Tuning a nanobody against a DUF7661 protein

The target is a DUF7661 domain-containing protein from Gammaproteobacteria, and the sequence used here may be a single domain of it.

Target sequence: MKFDIFGKKILEVTRQGNEWQACYCGTGGVKRKAEDIRIPAGINEAELEDYIADIFHEWANAEHPHIIRLS

The binder is a nanobody of 124 residues.

Starting sequence: QVQLVESGGGLVQAGDSLRVSCAGSGFTFSAYTMGWFRQAPGKEREFVASILKEKWPDYADSVRGRFTISRDNAESMMYLQMNSLKPEDTAVYYCAAAEYYPGGLFLPSLIDYWGQGTQVTVSS

Predicted starting complex, target first:
Amino acid sequence: MKFDIFGKKILEVTRQGNEWQACYCGTGGVKRKAEDIRIPAGINEAELEDYIADIFHEWANAEHPHIIRLS
Amino acid sequence: QVQLVESGGGLVQAGDSLRVSCAGSGFTFSAYTMGWFRQAPGKEREFVASILKEKWPDYADSVRGRFTISRDNAESMMYLQMNSLKPEDTAVYYCAAAEYYPGGLFLPSLIDYWGQGTQVTVSS
Repeated sequence: MKFDIFGKKILEVTRQGNEWQACYCGTGGVKRKAEDIRIPAGINEAELEDYIADIFHEWANAEHPHIIRLS
Repeated sequence: QVQLVESGGGLVQAGDSLRVSCAGSGFTFSAYTMGWFRQAPGKEREFVASILKEKWPDYADSVRGRFTISRDNAESMMYLQMNSLKPEDTAVYYCAAAEYYPGGLFLPSLIDYWGQGTQVTVSS
């Protein structure tokens, strides 16, 4: 799944075993591990959008007031 | 003056349940991520559980499915319900508070306030 984080970053989140892995998507398809975030294993897929919005809430702005799920 | 005061520790037998509590005062409780750490004799203090807002609990693998963290921001209280207790859960349990950080991190280096601890002892 991919999320547009308030117009600032594209975050890709994948389930790997019993854990979540998160990467920032860069230019040319380059991905960087998102080492600045923690996604608890107990967060289910349906909750991810809301959880990500909560842990990034300070990035919200008038132009981009919401997280957008891209995929 | 900020205070975190733990209570509810005690001696129980393996398989029993116990609920410990943390009362916070002197700060805006709802603005903090709250959590529990524990320290057994001769070991380093380790993460047990945290809760962001009233919605997003997180747990160490060793306690997942047995422990439940919750909080009541209106009463400035946090709780840890510990079920199916094992002797390896024996430790001093510490309440911890960290001002909200983007990214959902709850690390010892980020903790602003620690409680004094409450002893939990689980006999076999």

The site combines a target loop, around E35 to I43, with a helical stretch from E47 to W59 that mixes acidic and hydrophobic side chains. The nanobody meets it mainly through its CDR2 and CDR3 loops. Residues are numbered sequentially along each chain, without an antibody scheme. All structures and binding effects here are computed predictions, with nothing measured by experiment.

Each step makes one or more substitutions in the incumbent, the best design so far.

Step 1. Q: Binder K55, in CDR2, grazes target D54, while G103, in CDR3, makes backbone hydrogen bonds with target R38 and I55. Would the K55A, G103S variant be preferred over the incumbent? A: No, the starting design is predicted to bind far better and stays. The variant has no reliable pose, so contacts cannot explain the loss or single out either substitution.

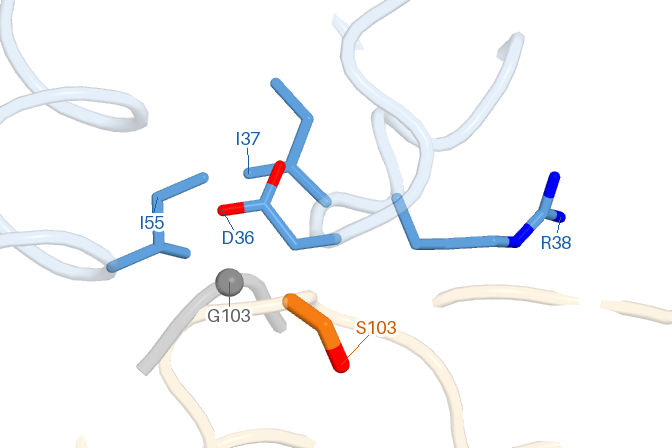
G103S laid onto the earlier pose, with the old residue gray, the new one orange and target D36, I37, R38 and I55 blue. Here and below, any dashes link polar atoms that lie close in one sampled model; the description keeps to bonds found in a majority of the models.

Step 2. Q: In CDR3, Y100 hydrogen bonds to the backbone of target I55 and rests against target H57, while Y101 has no steady partner. Does binding survive Y100N and Y101R intact? A: Yes, and predicted binding improves greatly, so both are carried forward. N100 only brushes target E58, and R101 brushes target I55 and E58, but binder P102 now settles against target F56 and W59. Shedding the bulky rings may let the loop sit better, and arginine may suit this acidic surface.

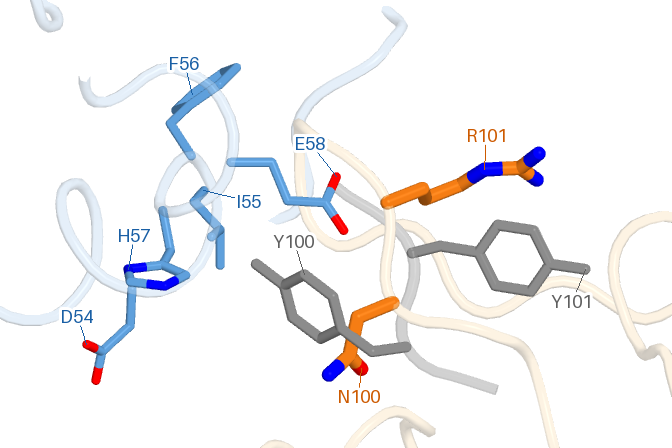
Y100N and Y101R beside target D54, I55, F56, H57 and E58.

Step 3. Q: Binder L52, in CDR2, lightly touches target Y51, D54 and I55, and L105, in CDR3, leans on target D36. What is the expected affinity change for L52K with L105F? A: A large decrease, and the incumbent stays. No dependable pose emerges. Burying a lysine near target I55 could be costly, but the larger ring at 105 may also matter.

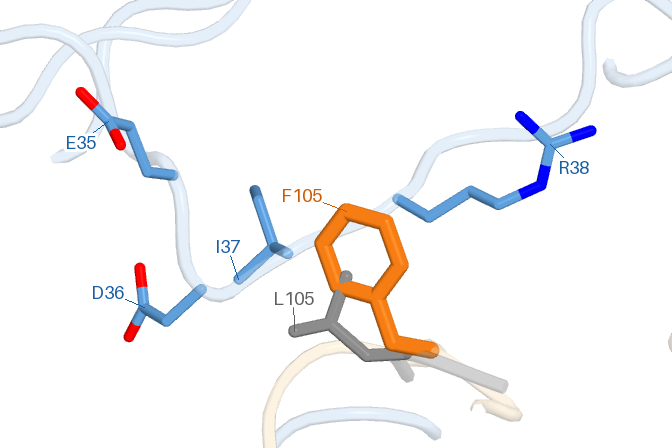
L105F with target E35, D36, I37 and R38.

Step 4. Q: Binder G103 pairs with the backbone of target R38 and I55, while L107, further along CDR3, has no lasting contact. Are G103Y and L107R bad news for binding? A: Yes, predicted binding weakens, and neither is kept. Y103 pairs with the backbone of target D36 and R38, lies against I37, I55, F56 and W59, and hydrogen bonds to W59. R107 finds no partner. Binder L105 gains target R38, but binder P102 loses target F56 and W59, so the tyrosine may simply displace a useful neighbour.

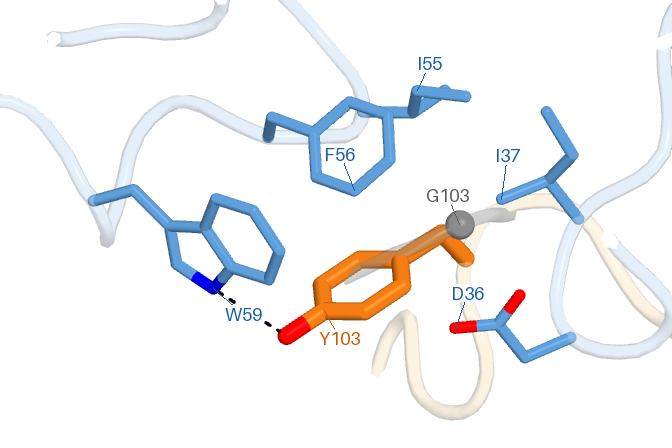
G103Y among target D36, I37, I55, F56 and W59.

Step 5. Q: In CDR2, W56 lies against target I43, E47, D50, Y51 and D54, hydrogen bonding to D54. In CDR3, G104 skims target D36, R38 and I55. Would the W56I, G104E variant be preferred? A: No, the incumbent is predicted to bind far better. The variant cannot be placed with confidence. Isoleucine lacks tryptophan's broad face and hydrogen bond donor, and glutamate may be repelled by target D36, so either could contribute.

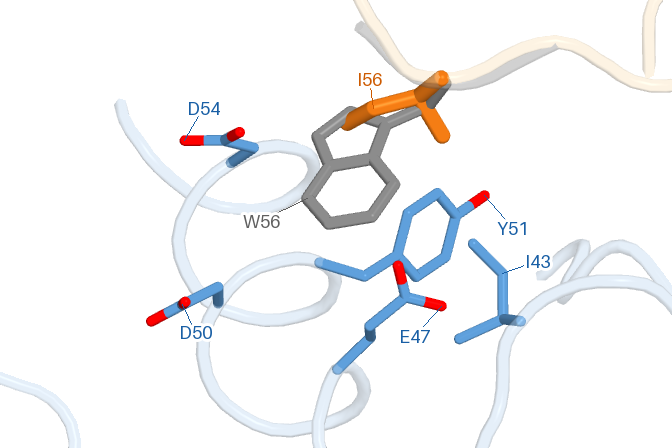
W56I laid onto the earlier pose, with target I43, E47, D50, Y51 and D54.

Step 6. Q: Binder G104 sits just within reach of target D36, R38 and I55, and L105 rests on target D36. Does binding survive G104F and L105K? A: No, it weakens sharply in the prediction, and both are dropped. F104 meets target I55 and pairs with the backbone of R38. K105 contacts target D36 and I37 and hydrogen bonds to the backbone of E35. Binder G103 loses its own bond to target R38, suggesting that the loop slips into a poorer alignment.

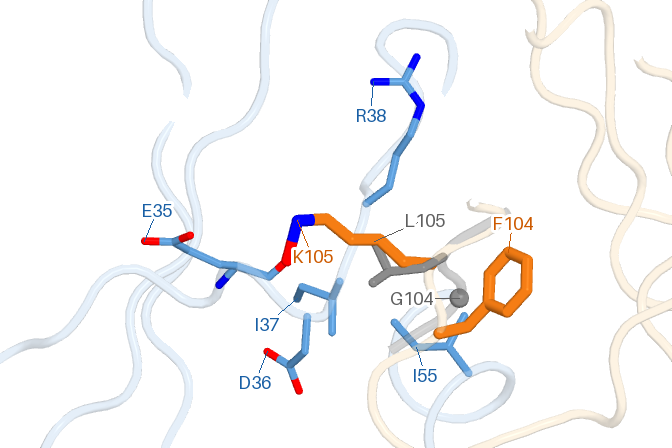
G104F and L105K near target E35, D36, I37, R38 and I55.

Step 7. Q: In CDR2, D58 forms a salt bridge with target R38 and touches P40, while binder G103 bonds to the backbone of target R38 and I55. How is affinity expected to change with D58L and G103R? A: It falls steeply, so the incumbent stays. R103 keeps hydrogen bonds to both partners, lies along target I37, I55 and F56, and forms a salt bridge with E58. L58 touches target R38 and P40 but cannot pair charges, and binder P102 loses target F56 and W59. Those losses plausibly outweigh the gains.

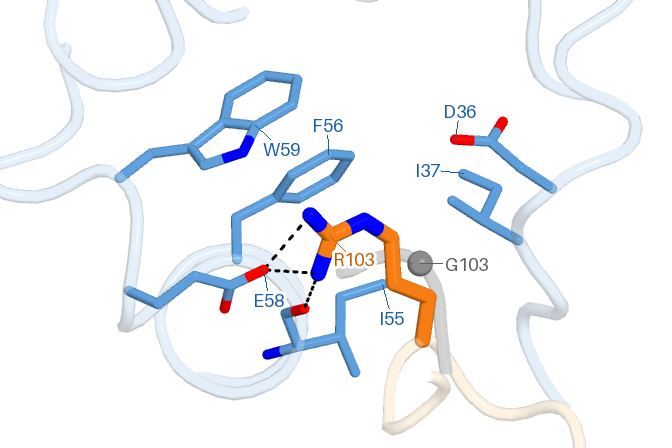
G103R with target D36, I37, I55, F56, E58 and W59.

Step 8. Q: P102, in CDR3, sits against target F56 and W59. Is P102H bad news for binding? A: No, it is good news: predicted binding improves, and this becomes the incumbent. H102 merely grazes target D36. Elsewhere, the backbone of binder N100 bonds to target H57 and binder L105 gains target R38, while binder W56 loses its packing against target D54 and binder G103 its bond to target I55. The contacts give no clear explanation, though removing a rigid proline may let the loop relax.

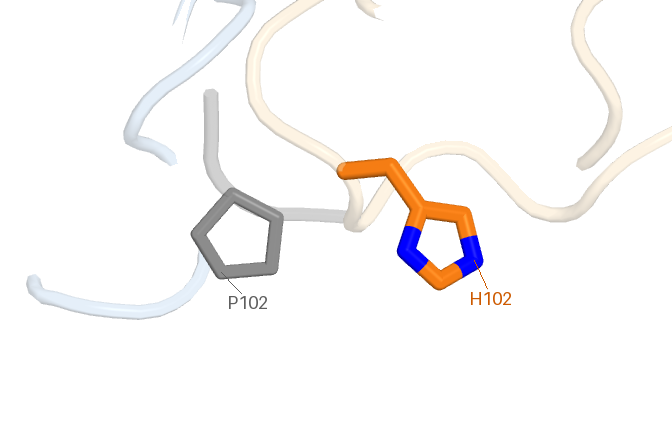
P102H, with the old binder laid onto the new pose and no target residue close enough to draw.

Step 9. Q: Binder N100 bonds through its backbone to target H57, and R101 brushes target E58. Would the N100D, R101W variant be preferred? A: No, the incumbent is predicted to bind better. D100 hydrogen bonds to target H57 and W101 rests on target E58, but binder K53 loses its salt bridge to target D54, and binder L105 leaves target R38. Both substitutions make the loop more negative, which probably suits this acidic helix poorly.

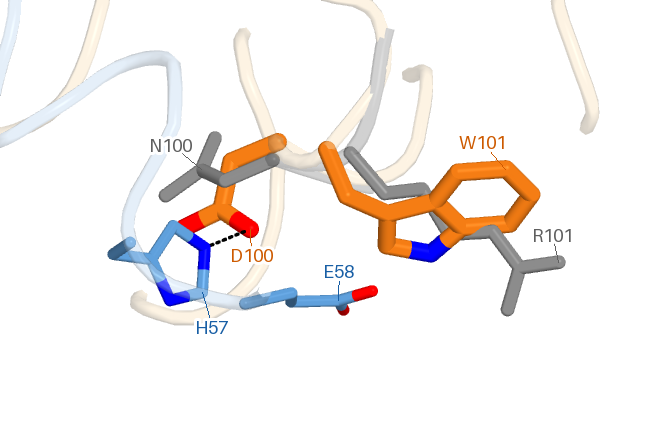
N100D and R101W beside target H57 and E58.

Step 10. Q: Binder L105 now lies across target D36, I37 and R38. Does binding survive L105A intact? A: No, predicted binding weakens greatly, and leucine stays. A105 hardly reaches target D36 and R38, and binder N100 loses its bond to target H57. Binder H102 gains a hydrogen bond to target D36 and contact with F56 and W59, without making up the difference. Alanine is probably too small to cover this part of the target loop.

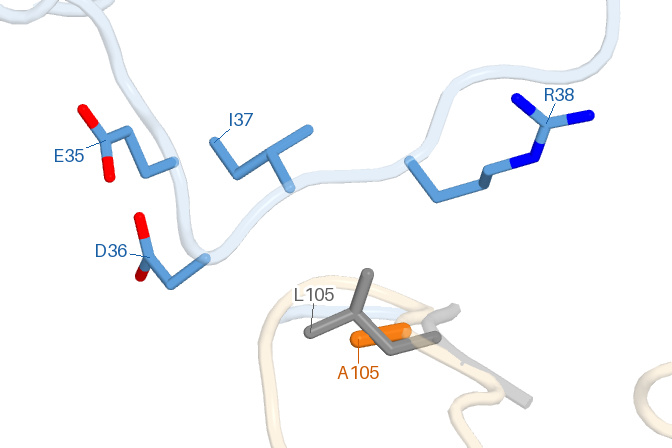
L105A with target E35, D36, I37 and R38.

Step 11. Q: Binder D58 pairs its charge with target R38 and touches P40, while binder G103 bonds to the backbone of that same arginine. What affinity change is expected from D58I and G103Y? A: A large decrease, so neither is kept. Y103 retains the backbone bond, contacts target D36, I37, I55, F56 and W59, and hydrogen bonds to W59. I58 keeps only target P40, and binder L105 loses target I37. The missing salt bridge is a likely cost, although tyrosine also features in the loss at step 4.

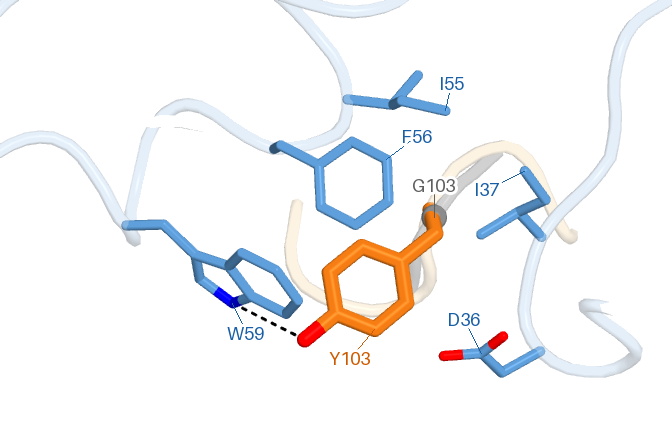
G103Y near target D36, I37, I55, F56 and W59.

Step 12. Q: Binder D58 and G103 again start out holding target R38, by salt bridge and backbone respectively. Are D58Y and G103M bad news? A: Yes, predicted binding is much weaker, and the incumbent stays. Y58 rests on target P40 and M103 on target I55, but neither holds R38. Binder N100 and L105 also lose target H57 and I37, respectively. Added packing by binder L52 and W56 seems a poor exchange for releasing the arginine.

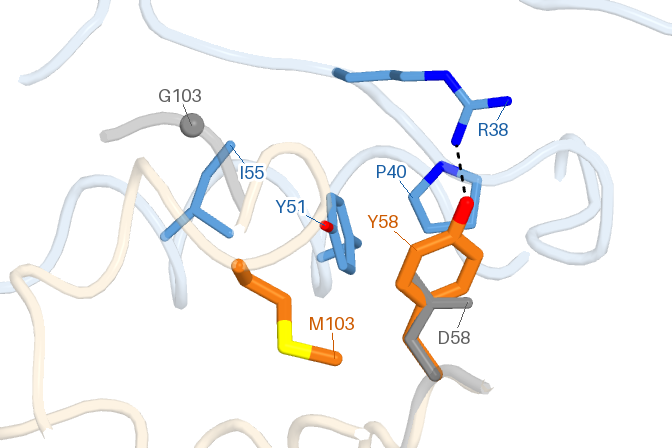
D58Y and G103M, with the old binder laid onto the new pose, near target R38, P40, Y51 and I55.

Step 13. Q: Binder K55 grazes target D54, and the backbone of binder N100 bonds to target H57. Would the K55R, N100S variant be preferred? A: No, it is predicted to bind about as well as the incumbent, which stays. R55 reaches target D50 and forms a salt bridge, while S100 has no steady contact. A gain and a loss might cancel, or both might be negligible.

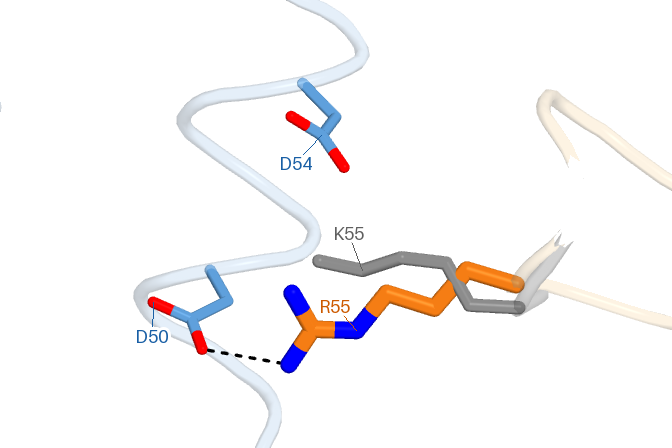
K55R beside target D50 and D54.

Step 14. Q: Binder K55 still has only its glancing contact with target D54. Does binding survive K55R alone? A: Yes, predicted binding is essentially unchanged, and lysine stays. The salt bridge to target D50 appears again, perhaps too exposed to water to add much. Together with step 13, this suggests that N100S also matters little.

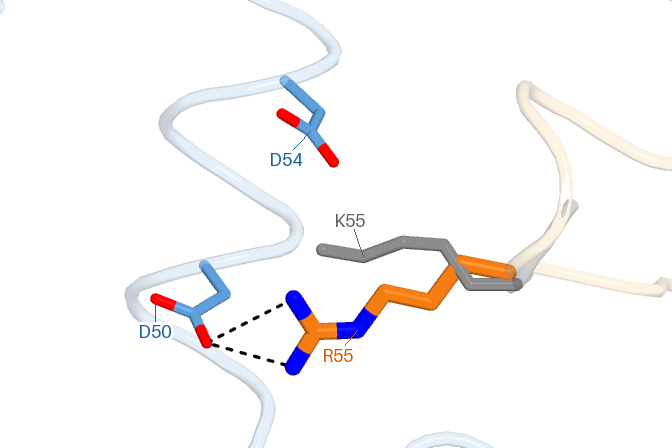
K55R with target D50 and D54.

Step 15. Q: Binder L52 skims target D54 and I55, and binder K55 skims D54 too. What is the expected affinity change for L52K with K55N? A: A large decrease, leaving the incumbent in place. There is no trustworthy pose to inspect. Both variants containing L52K behave this way, which hints that a charge fits badly there, though the substitution is never tested alone.

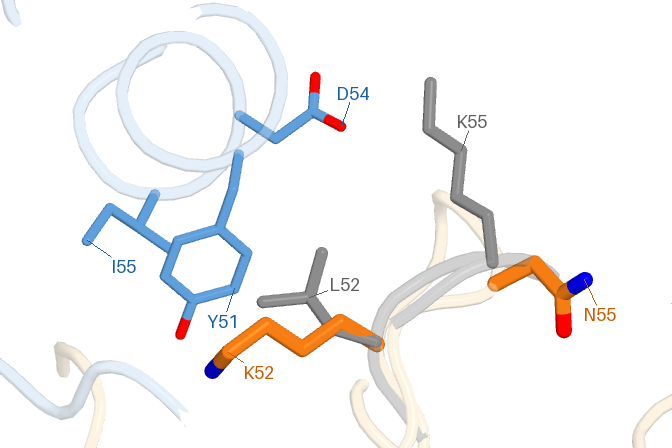
L52K and K55N laid onto the earlier pose, near target Y51, D54 and I55.

Step 16. Q: Binder G103 pairs with the backbone of target R38, and L105 covers target D36, I37 and R38. Are G103R and L105V bad news for binding? A: No, predicted binding improves, and both are kept. R103 preserves the backbone pairing, stretches along target I37, I55, F56 and W59, hydrogen bonds to the backbone of I55 and forms a salt bridge with E58. V105 retains target I37, while binder N100 loses its bond to target H57. Arginine's long stem and charged tip seem to suit a hydrophobic patch with an acidic edge. Unlike step 7, this variant keeps binder D58, though positions 102 and 105 also differ.

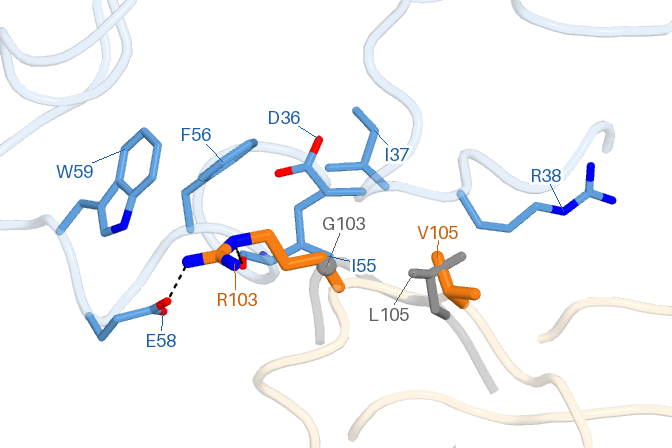
G103R and L105V among target D36, I37, R38, I55, F56, E58 and W59.

The best design comes from step 16 and carries Y100N, Y101R, P102H, G103R and L105V. It is predicted to bind far better than the start, with a confidently modelled interface.

Final sequence: QVQLVESGGGLVQAGDSLRVSCAGSGFTFSAYTMGWFRQAPGKEREFVASILKEKWPDYADSVRGRFTISRDNAESMMYLQMNSLKPEDTAVYYCAAAENRHRGVFLPSLIDYWGQGTQVTVSS

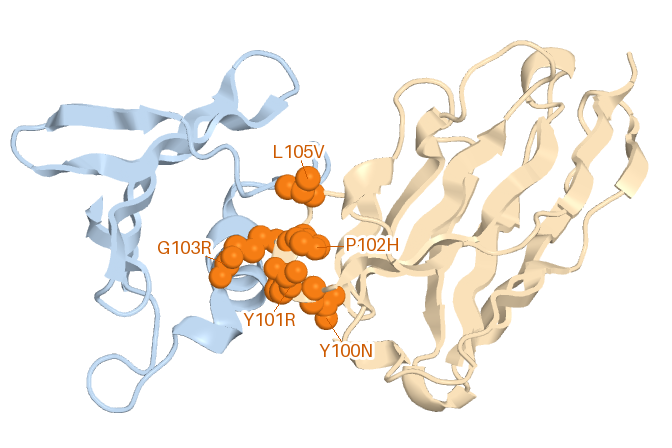
The final complex, with the target pale blue, the binder pale orange and side chains that differ from the start as orange spheres.

What does this target want from a binder? In CDR2, the predictions favor keeping a broad aromatic at 56 against the target helix, a positive K53 opposite target D54, an acidic D58 opposite target R38 and a hydrophobic L52 beside target I55. This rests on contacts and paired substitutions, since none of these positions is changed alone.

In CDR3, they favor backbone pairing with target R38 and, alongside V105, an arginine at 103 that crosses the hydrophobic patch to target E58. Binder position 105 appears to need a branched hydrophobic side chain against target I37. Histidine is preferred to proline at 102, and asparagine with arginine to the tyrosines at 100 and 101.

The predictions argue against alanine at binder position 105 and, less directly, against lysine at 52, replacing W56 or D58, enlarging G104 or making CDR3 more acidic. Extra contacts alone are a poor guide, especially when they displace existing ones.